The binder covered a long loop and the neighbouring strand residues on the surface of bacterial D,D-heptose 1,7-bisphosphate phosphatase. It was a 65-residue helical minibinder that met this surface with helices 1 and 3. All structures and changes in binding described here were computed, and none was measured.

Target sequence: MPDQVGIISLMGTVFFDRDGVINQALVRNGHPFSPASIKEFEWMDGIHAVTEKLCSAGFRIFCVTNQPDVGRGLQDIALVEELHKMVLKELPLEKIYTCYHDDVTACDCRKPRPGLILEAASEYDLDLEQAWLVGDRWKDIDAGNAVGCQTVFVDYGYDEYLRTLPNHVVTDIKELPGLILDPTTQ

Starting binder sequence: SAEEFRRALRAFNVARIQRKMQKYADAITDDNTRRYEEIMADEDMPNDEQQERLLRILDEIRRAA

The predicted pose of the binder on its target:
């Protein structure tokens, strides 16, 4: 009888933020914003190759994103859903987990709270000690650190400061396969 | 130690802010420099307050650029 536990134990997990990792963030005065339309959406340079390399090496890939402009009434949820369908069609992601709450709504899912990560781990029976979290904001790093992920900060130089230290820092997502697939980080 | 971790975090964030200020070096005033030095000399200032004040100086420099 084949040992299906052995197959699961060989798989790693990567959690990506959406804006600044999957797609380009719109940067104004040192602060990042989500695209407000399909026209403003641009893939992050190299994301197709990065996700293909990770997937080919056996990693399961998820996205965990805050989209609070929906809760603020500044963004149409149907647009966000359309963008996410496009992302799932183009990239080898298992699922996108989204928090739509604004910054005043009490919830467990809005990063820096780790609720989206925990939801994915429960749904897919993921080992968070074998997981990576990649994000460009302090909230991403705090969320990943709260559950013991290996955290990667993609430093675009935004006008914000980190509240906990990342395990790793890169300046370009194209560095991710070399970092994540390095045997010394396994 | 917890103090070593806090010091490393402070240094990490300060270095990031300094690099951003240097991108606008021609717009840095004597007043910006004086205020920066006062902030950095205050050993008792909490990290969050220090970094918020440094980011305000950066914003002033960038707007003057």
């Amino acid at each position: 009888m084949p040992d299906q536990v052995g197959i699961i134990s060989l798989m790693g997990t990567v959690f990506f933020d959406r804006d600044g990792v999957i797609n380009q963030a719109l940067v104004r005065n040192g602060h990042p914003f989500s695209p407000a339309s399909i026209k403003e959406f641009e893939w992050m340079d190299g994301i197709h190759a990065v996700t293909e390399k990770l997937c080919s090496a056996g990693f399961r890939i998820f996205c965990v994103t805050n989209q609070p402009d929906v809760g603020r009434g500044l963004q149409d949820i149907a647009l966000v859903e359309e963008l996410h369908k496009m992302v799932l069609k183009e990239l080898p992601l298992e699922k996108i987990y989204t928090c739509y709450h604004d910054d005043v709504t009490a919830c467990d899912c809005r990063k820096p709270r780790p609720g989206l990560i925990l939801e994915a781990a429960s749904e897919y029976d993921l080992d968070l000690e074998q997981a990576w979290l990649v994000g460009d904001r302090w909230k991403d790093i705090d969320a990943g650190n709260a559950v013991g992920c290996q955290t990667v900060f993609v430093d675009y130089g935004y006008d914000e400061y980190l509240r906990t230290l990342p395990n790793h820092v890169v300046t370009d997502i194209k560095e991710l396969p070399g970092l994540i697939l390095d045997p010394t980080t396994q | 130690s917890a103090e070593e971790f806090r010091r490393a975090l402070r240094a990490f964030n300060v270095a990031r802010i300094q690099r951003k200020m240097q991108k606008y070096a021609d717009a840095i005033t004597d007043d910006n420099t004086r205020r920066y030095e006062e902030i950095m000399a205050d050993e008792d200032m909490p990290n969050d307050e220090q970094q918020e004040r440094l980011l305000r100086i950066l914003d002033e420099i960038r707007r003057a650029a």

On the target, the site comprised the loop from G157 to P166, the strand residues F153, D155 and V169, and N29 and G30 from a second loop. Each variant was made from, and compared with, the best design up to that point, termed the parent.

Variant 1 changed R to K at position 62, in helix 3, where the arginine formed a salt bridge with target D159 and a hydrogen bond to the backbone of target N29. The prediction was that the edited binder would bind better. The lysine kept the salt bridge and also hydrogen-bonded to N29, suggesting that a shorter cationic side chain fitted more comfortably between these partners. The edit was carried forward.

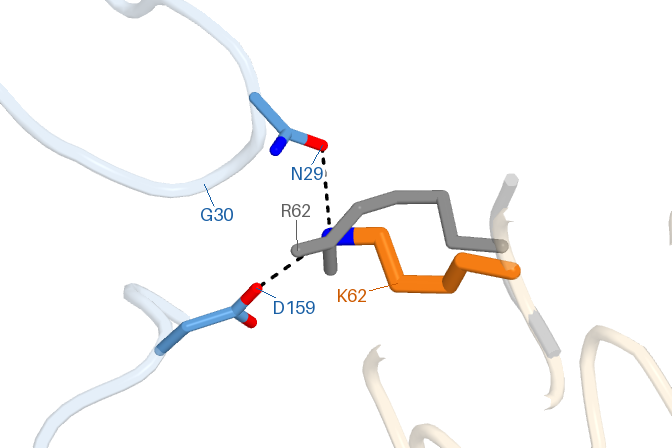
R to K at binder position 62, with the old side chain in gray, the new one in orange and target N29, G30 and D159 in blue. These views use one predicted model apiece and draw its polar contacts as dashes; a bond that most other predictions lack is treated as absent in the text.

Variant 2 changed F to W at position 12, in helix 1, where the phenylalanine lay against target F153, L162, L165 and V169. With this edit, the binder was expected to bind far less avidly, and F12 was retained. The tryptophan no longer touched L165, which met binder F5 instead, and binder R16 lost its packing against F153. The larger ring probably fitted this hydrophobic patch poorly and disturbed its neighbours.

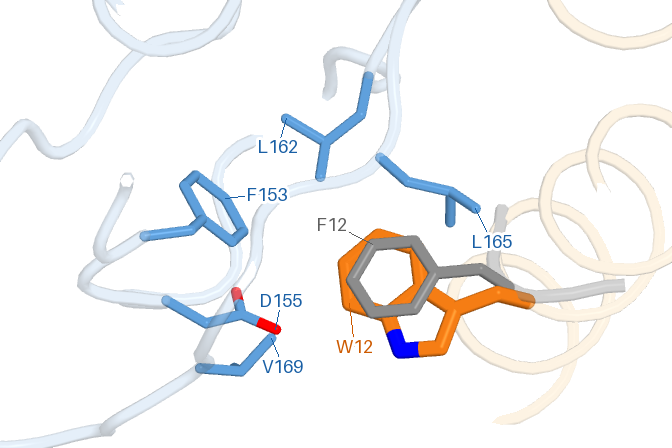
F to W at position 12, with target F153, D155, L162, L165 and V169.

Variant 3 changed L to D at position 55, in helix 3, where the leucine rested on target D159, E160 and Y161. Relative to the parent, the edit greatly weakened the modelled association and was dropped. The aspartate packed against and hydrogen-bonded to Y161 but lost both acidic residues, and several contacts elsewhere were rearranged. Repulsion between the new carboxylate and those of the target was a likely cause.

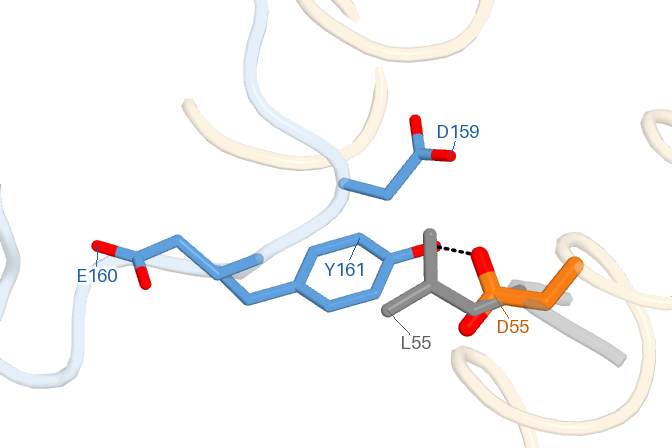
L to D at position 55, with target D159, E160 and Y161.

Variant 4 combined R to I at position 16 with D to M at position 48. In helix 1, R16 lay against target F153 and D155, formed a salt bridge with D155 and hydrogen-bonded to the backbone of Y158 and E160. In helix 3, D48 touched target Y161. The predicted outcome was a large decline in binding, and neither edit was kept. The variant could not be placed reliably on the target. Isoleucine can make none of the arginine's side-chain polar bonds, which offered a plausible explanation, but the effects of the two edits were not separated.

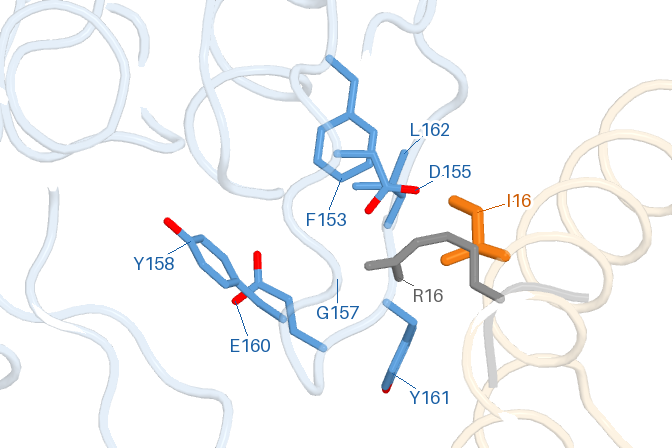
R to I at position 16, with target residues including F153, D155, Y158 and E160.

Variant 5 paired L to F at position 9 with L to K at position 55. Binder L9, in helix 1, sat against target L162, R163, T164 and L165, while binder L55 covered target D159 to Y161. With both edits made, the binder was predicted to bind far worse, so the parent stood. The modelled complex was too uncertain for contacts to be assigned. Added bulk at position 9, the loss of a compact nonpolar group at 55, or both could have been responsible.

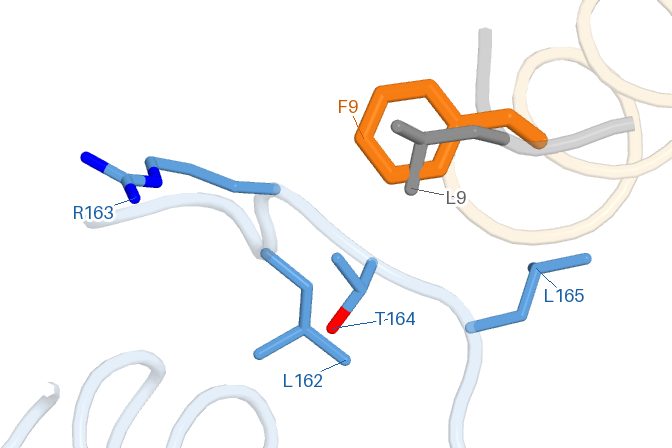
L to F at position 9, with target L162, R163, T164 and L165.

Variant 6 changed E to V at position 52, in helix 3, where the glutamate lay against target Y161 and hydrogen-bonded to it. The computation indicated that this binder might well bind more avidly, and it became the parent. The valine only grazed Y161, so the contacts did not explain the gain. Removing a negative charge near an acidic stretch of the target loop may have helped.

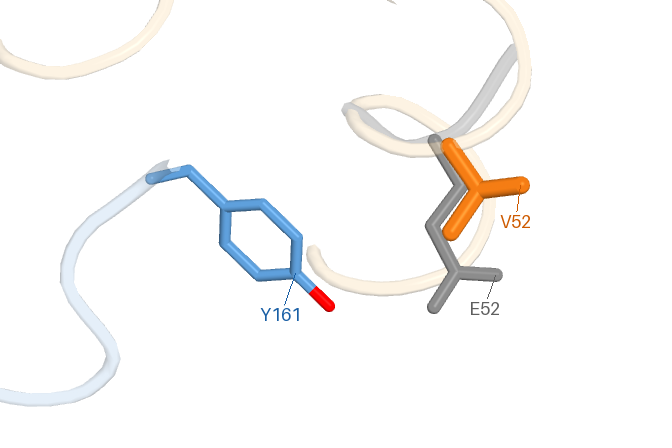
E to V at position 52, with target Y161.

Variant 7 combined N to G at position 13 with V to A at position 52. In helix 1, N13 packed against target Y161 and hydrogen-bonded to the backbone of target L162, whereas V52 had only marginal contact with Y161. The pair sharply weakened the predicted association relative to the parent and was discarded. No dependable binding geometry emerged. Glycine removed the asparagine's side chain and may have destabilized the helix, although a contribution from the alanine could not be excluded.

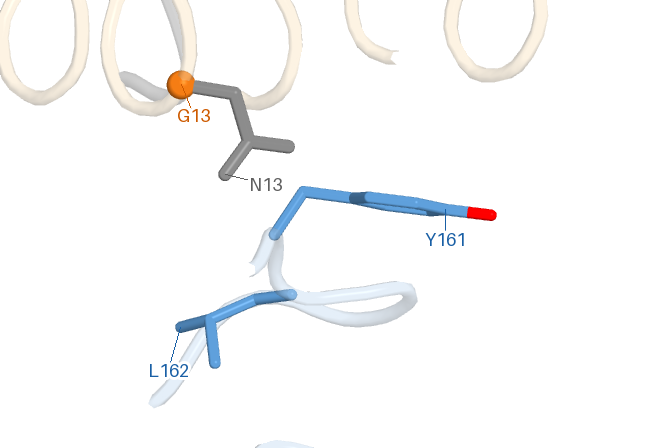
N to G at position 13, with target Y161 and L162.

Variant 8 carried K to Q at position 23, in helix 1, and T to V at position 33, in helix 2. Neither original residue made lasting contact with the target. The computed outcome was essentially no change in binding, and the parent was kept. The new side chains also stayed clear of the interface, which probably accounted for the tolerance.

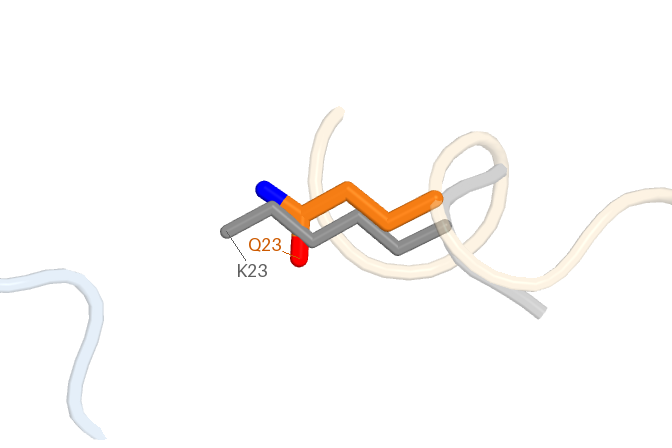
K to Q at position 23, with no target residue close enough to be drawn.

Variant 9 changed K to I at position 20, in helix 1. In the parent, the lysine formed a salt bridge with target D159 and a hydrogen bond to the backbone of target G157. The edited binder was predicted to bind much worse and was set aside. The isoleucine merely rested on G157. Binder I17 gained contact with target Y161, but binder D48 lost its packing there, and binder K62 lost its hydrogen bond to target N29. Nonpolar contact apparently could not replace a positive charge beside D159.

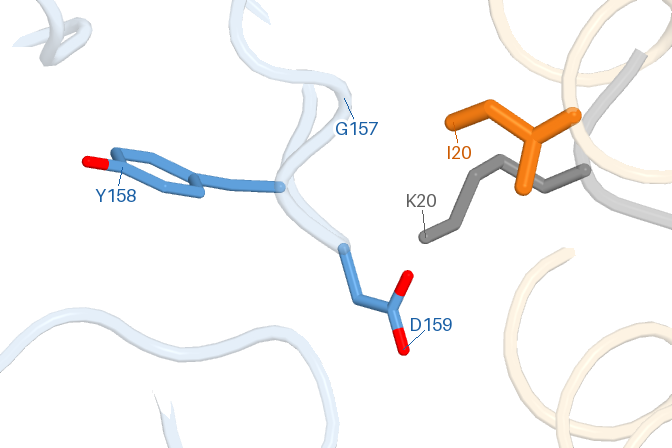
K to I at position 20, with target G157, Y158 and D159.

Variant 10 changed N to A at position 13, removing the amide that lay against target Y161 and bonded to the backbone of target L162. With this edit, the binder was expected to bind far less avidly, and N13 stayed. The position of the variant on the target was uncertain. Because alanine favors helices, the result pointed to the asparagine's own interactions, and suggested that glycine's flexibility was not needed to explain variant 7.

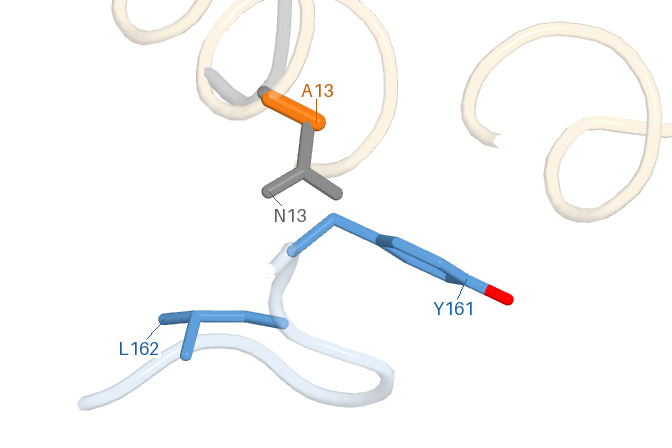
N to A at position 13, with the variant laid onto the earlier design's pose beside target Y161 and L162.

Variant 11 changed R to E at position 56, a helix 3 site with no persistent target contact. Relative to the parent, the edit did not appreciably alter the modelled association, and it was not adopted. The glutamate did not engage the target either, so the charge at this position seemed to matter little.

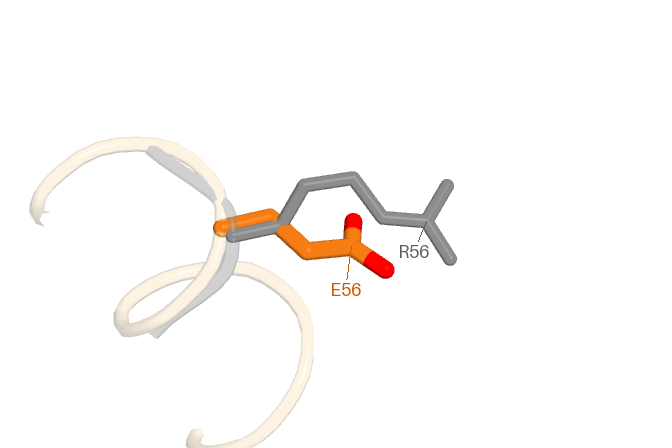
R to E at position 56, with no target residue near enough to be shown.

Variant 12 combined F to Y at position 5 with R to E at position 56. Binder F5, in helix 1, only brushed target L165, and R56 had no regular partner on the target. The predicted outcome was an improvement in binding, and both edits were carried forward. The tyrosine packed against L165 and hydrogen-bonded to its backbone, while E56 remained unengaged and binder L55 lost contact with target Y161. Since the edit at 56 had been neutral alone, the gain most likely came from the tyrosine, whose hydroxyl gave the ring a polar anchor.

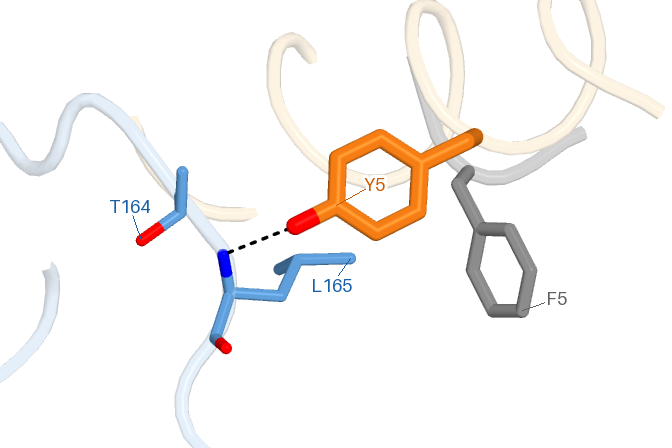
F to Y at position 5, with target T164 and L165.

Variant 13 changed L to F at position 9 alone, replacing the leucine that nestled against target L162 to L165. The prediction was that this binder would bind far worse, and the edit was rejected. No trustworthy arrangement of the complex was obtained. The rigid ring was probably too large for this bend of the loop, which could also have sufficed to explain variant 5.

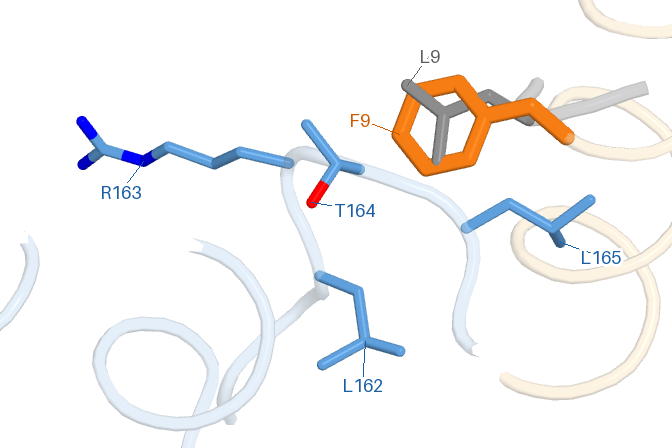
L to F at position 9, beside target L162, R163, T164 and L165.

Variant 14 changed D to E at position 48, where the parent's aspartate both touched target Y161 and hydrogen-bonded to it. With this edit, the binder was expected to bind much as before, and D48 was retained. The glutamate kept the packing without the hydrogen bond, which suggested that this bond contributed little.

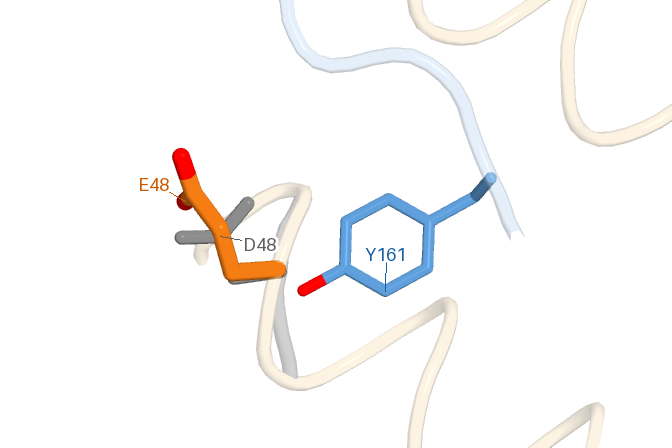
D to E at position 48, with target Y161.

Variant 15 changed L to Y at position 9, again replacing the side chain that spanned target L162 to L165. The edit greatly weakened the computed association relative to the parent and was not kept. The tyrosine hydrogen-bonded to the backbone of L162 but packed only against R163. As with phenylalanine, an aromatic ring appeared ill suited to the space, and the new bond did not seem to offset the lost packing.

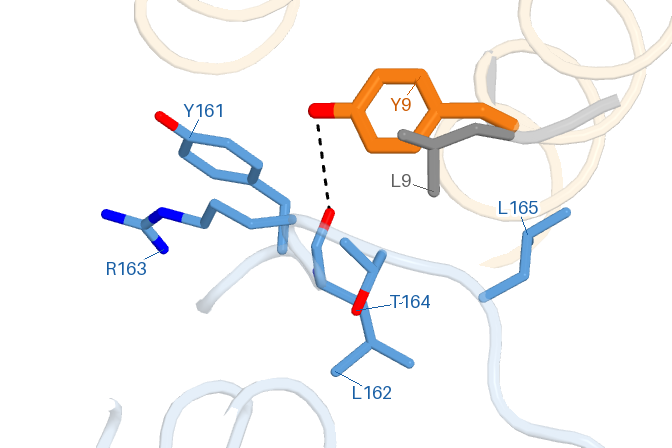
L to Y at position 9, with target Y161, L162, R163, T164 and L165.

The best design overall was variant 12, which was predicted to bind far better than the start and had a confidently modelled interface. It carried F to Y at position 5, E to V at position 52, R to E at position 56 and R to K at position 62.

Final binder sequence: SAEEYRRALRAFNVARIQRKMQKYADAITDDNTRRYEEIMADEDMPNDEQQVRLLEILDEIKRAA

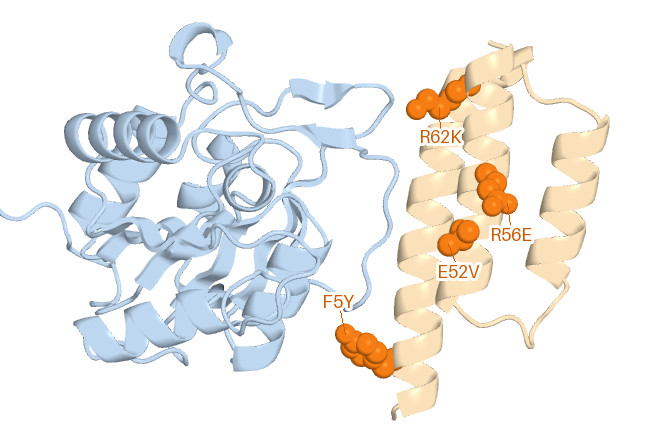
The final complex, with the target in pale blue, the binder in pale orange and the side chains that differ from the start as orange spheres.

Taken together, the predictions favored a binder whose helix 1 combined closely fitted hydrophobic side chains with hydrogen bonds to the backbone of the target loop. Leucine suited position 9, against target L162 to L165, and phenylalanine suited position 12, on the patch around target F153 and V169. The preferred polar groups were tyrosine at 5 for the backbone of target L165, asparagine at 13 for that of L162, and lysines at 20 and, in helix 3, at 62 for target D159. Arginine at 16 appeared to anchor target D155 and the nearby backbone, although it was never edited alone.

Elsewhere on helix 3, the predictions favored leucine at 55 and valine over glutamate at 52, and accepted either acidic residue at 48. Positions 23, 33 and 56, outside the interface, tolerated the edits tried. The predictions argued against aromatic rings at 9, a larger ring at 12, a truncated side chain at 13, loss of the positive charge at 20, and a carboxylate at 55 facing the acidic part of the target loop.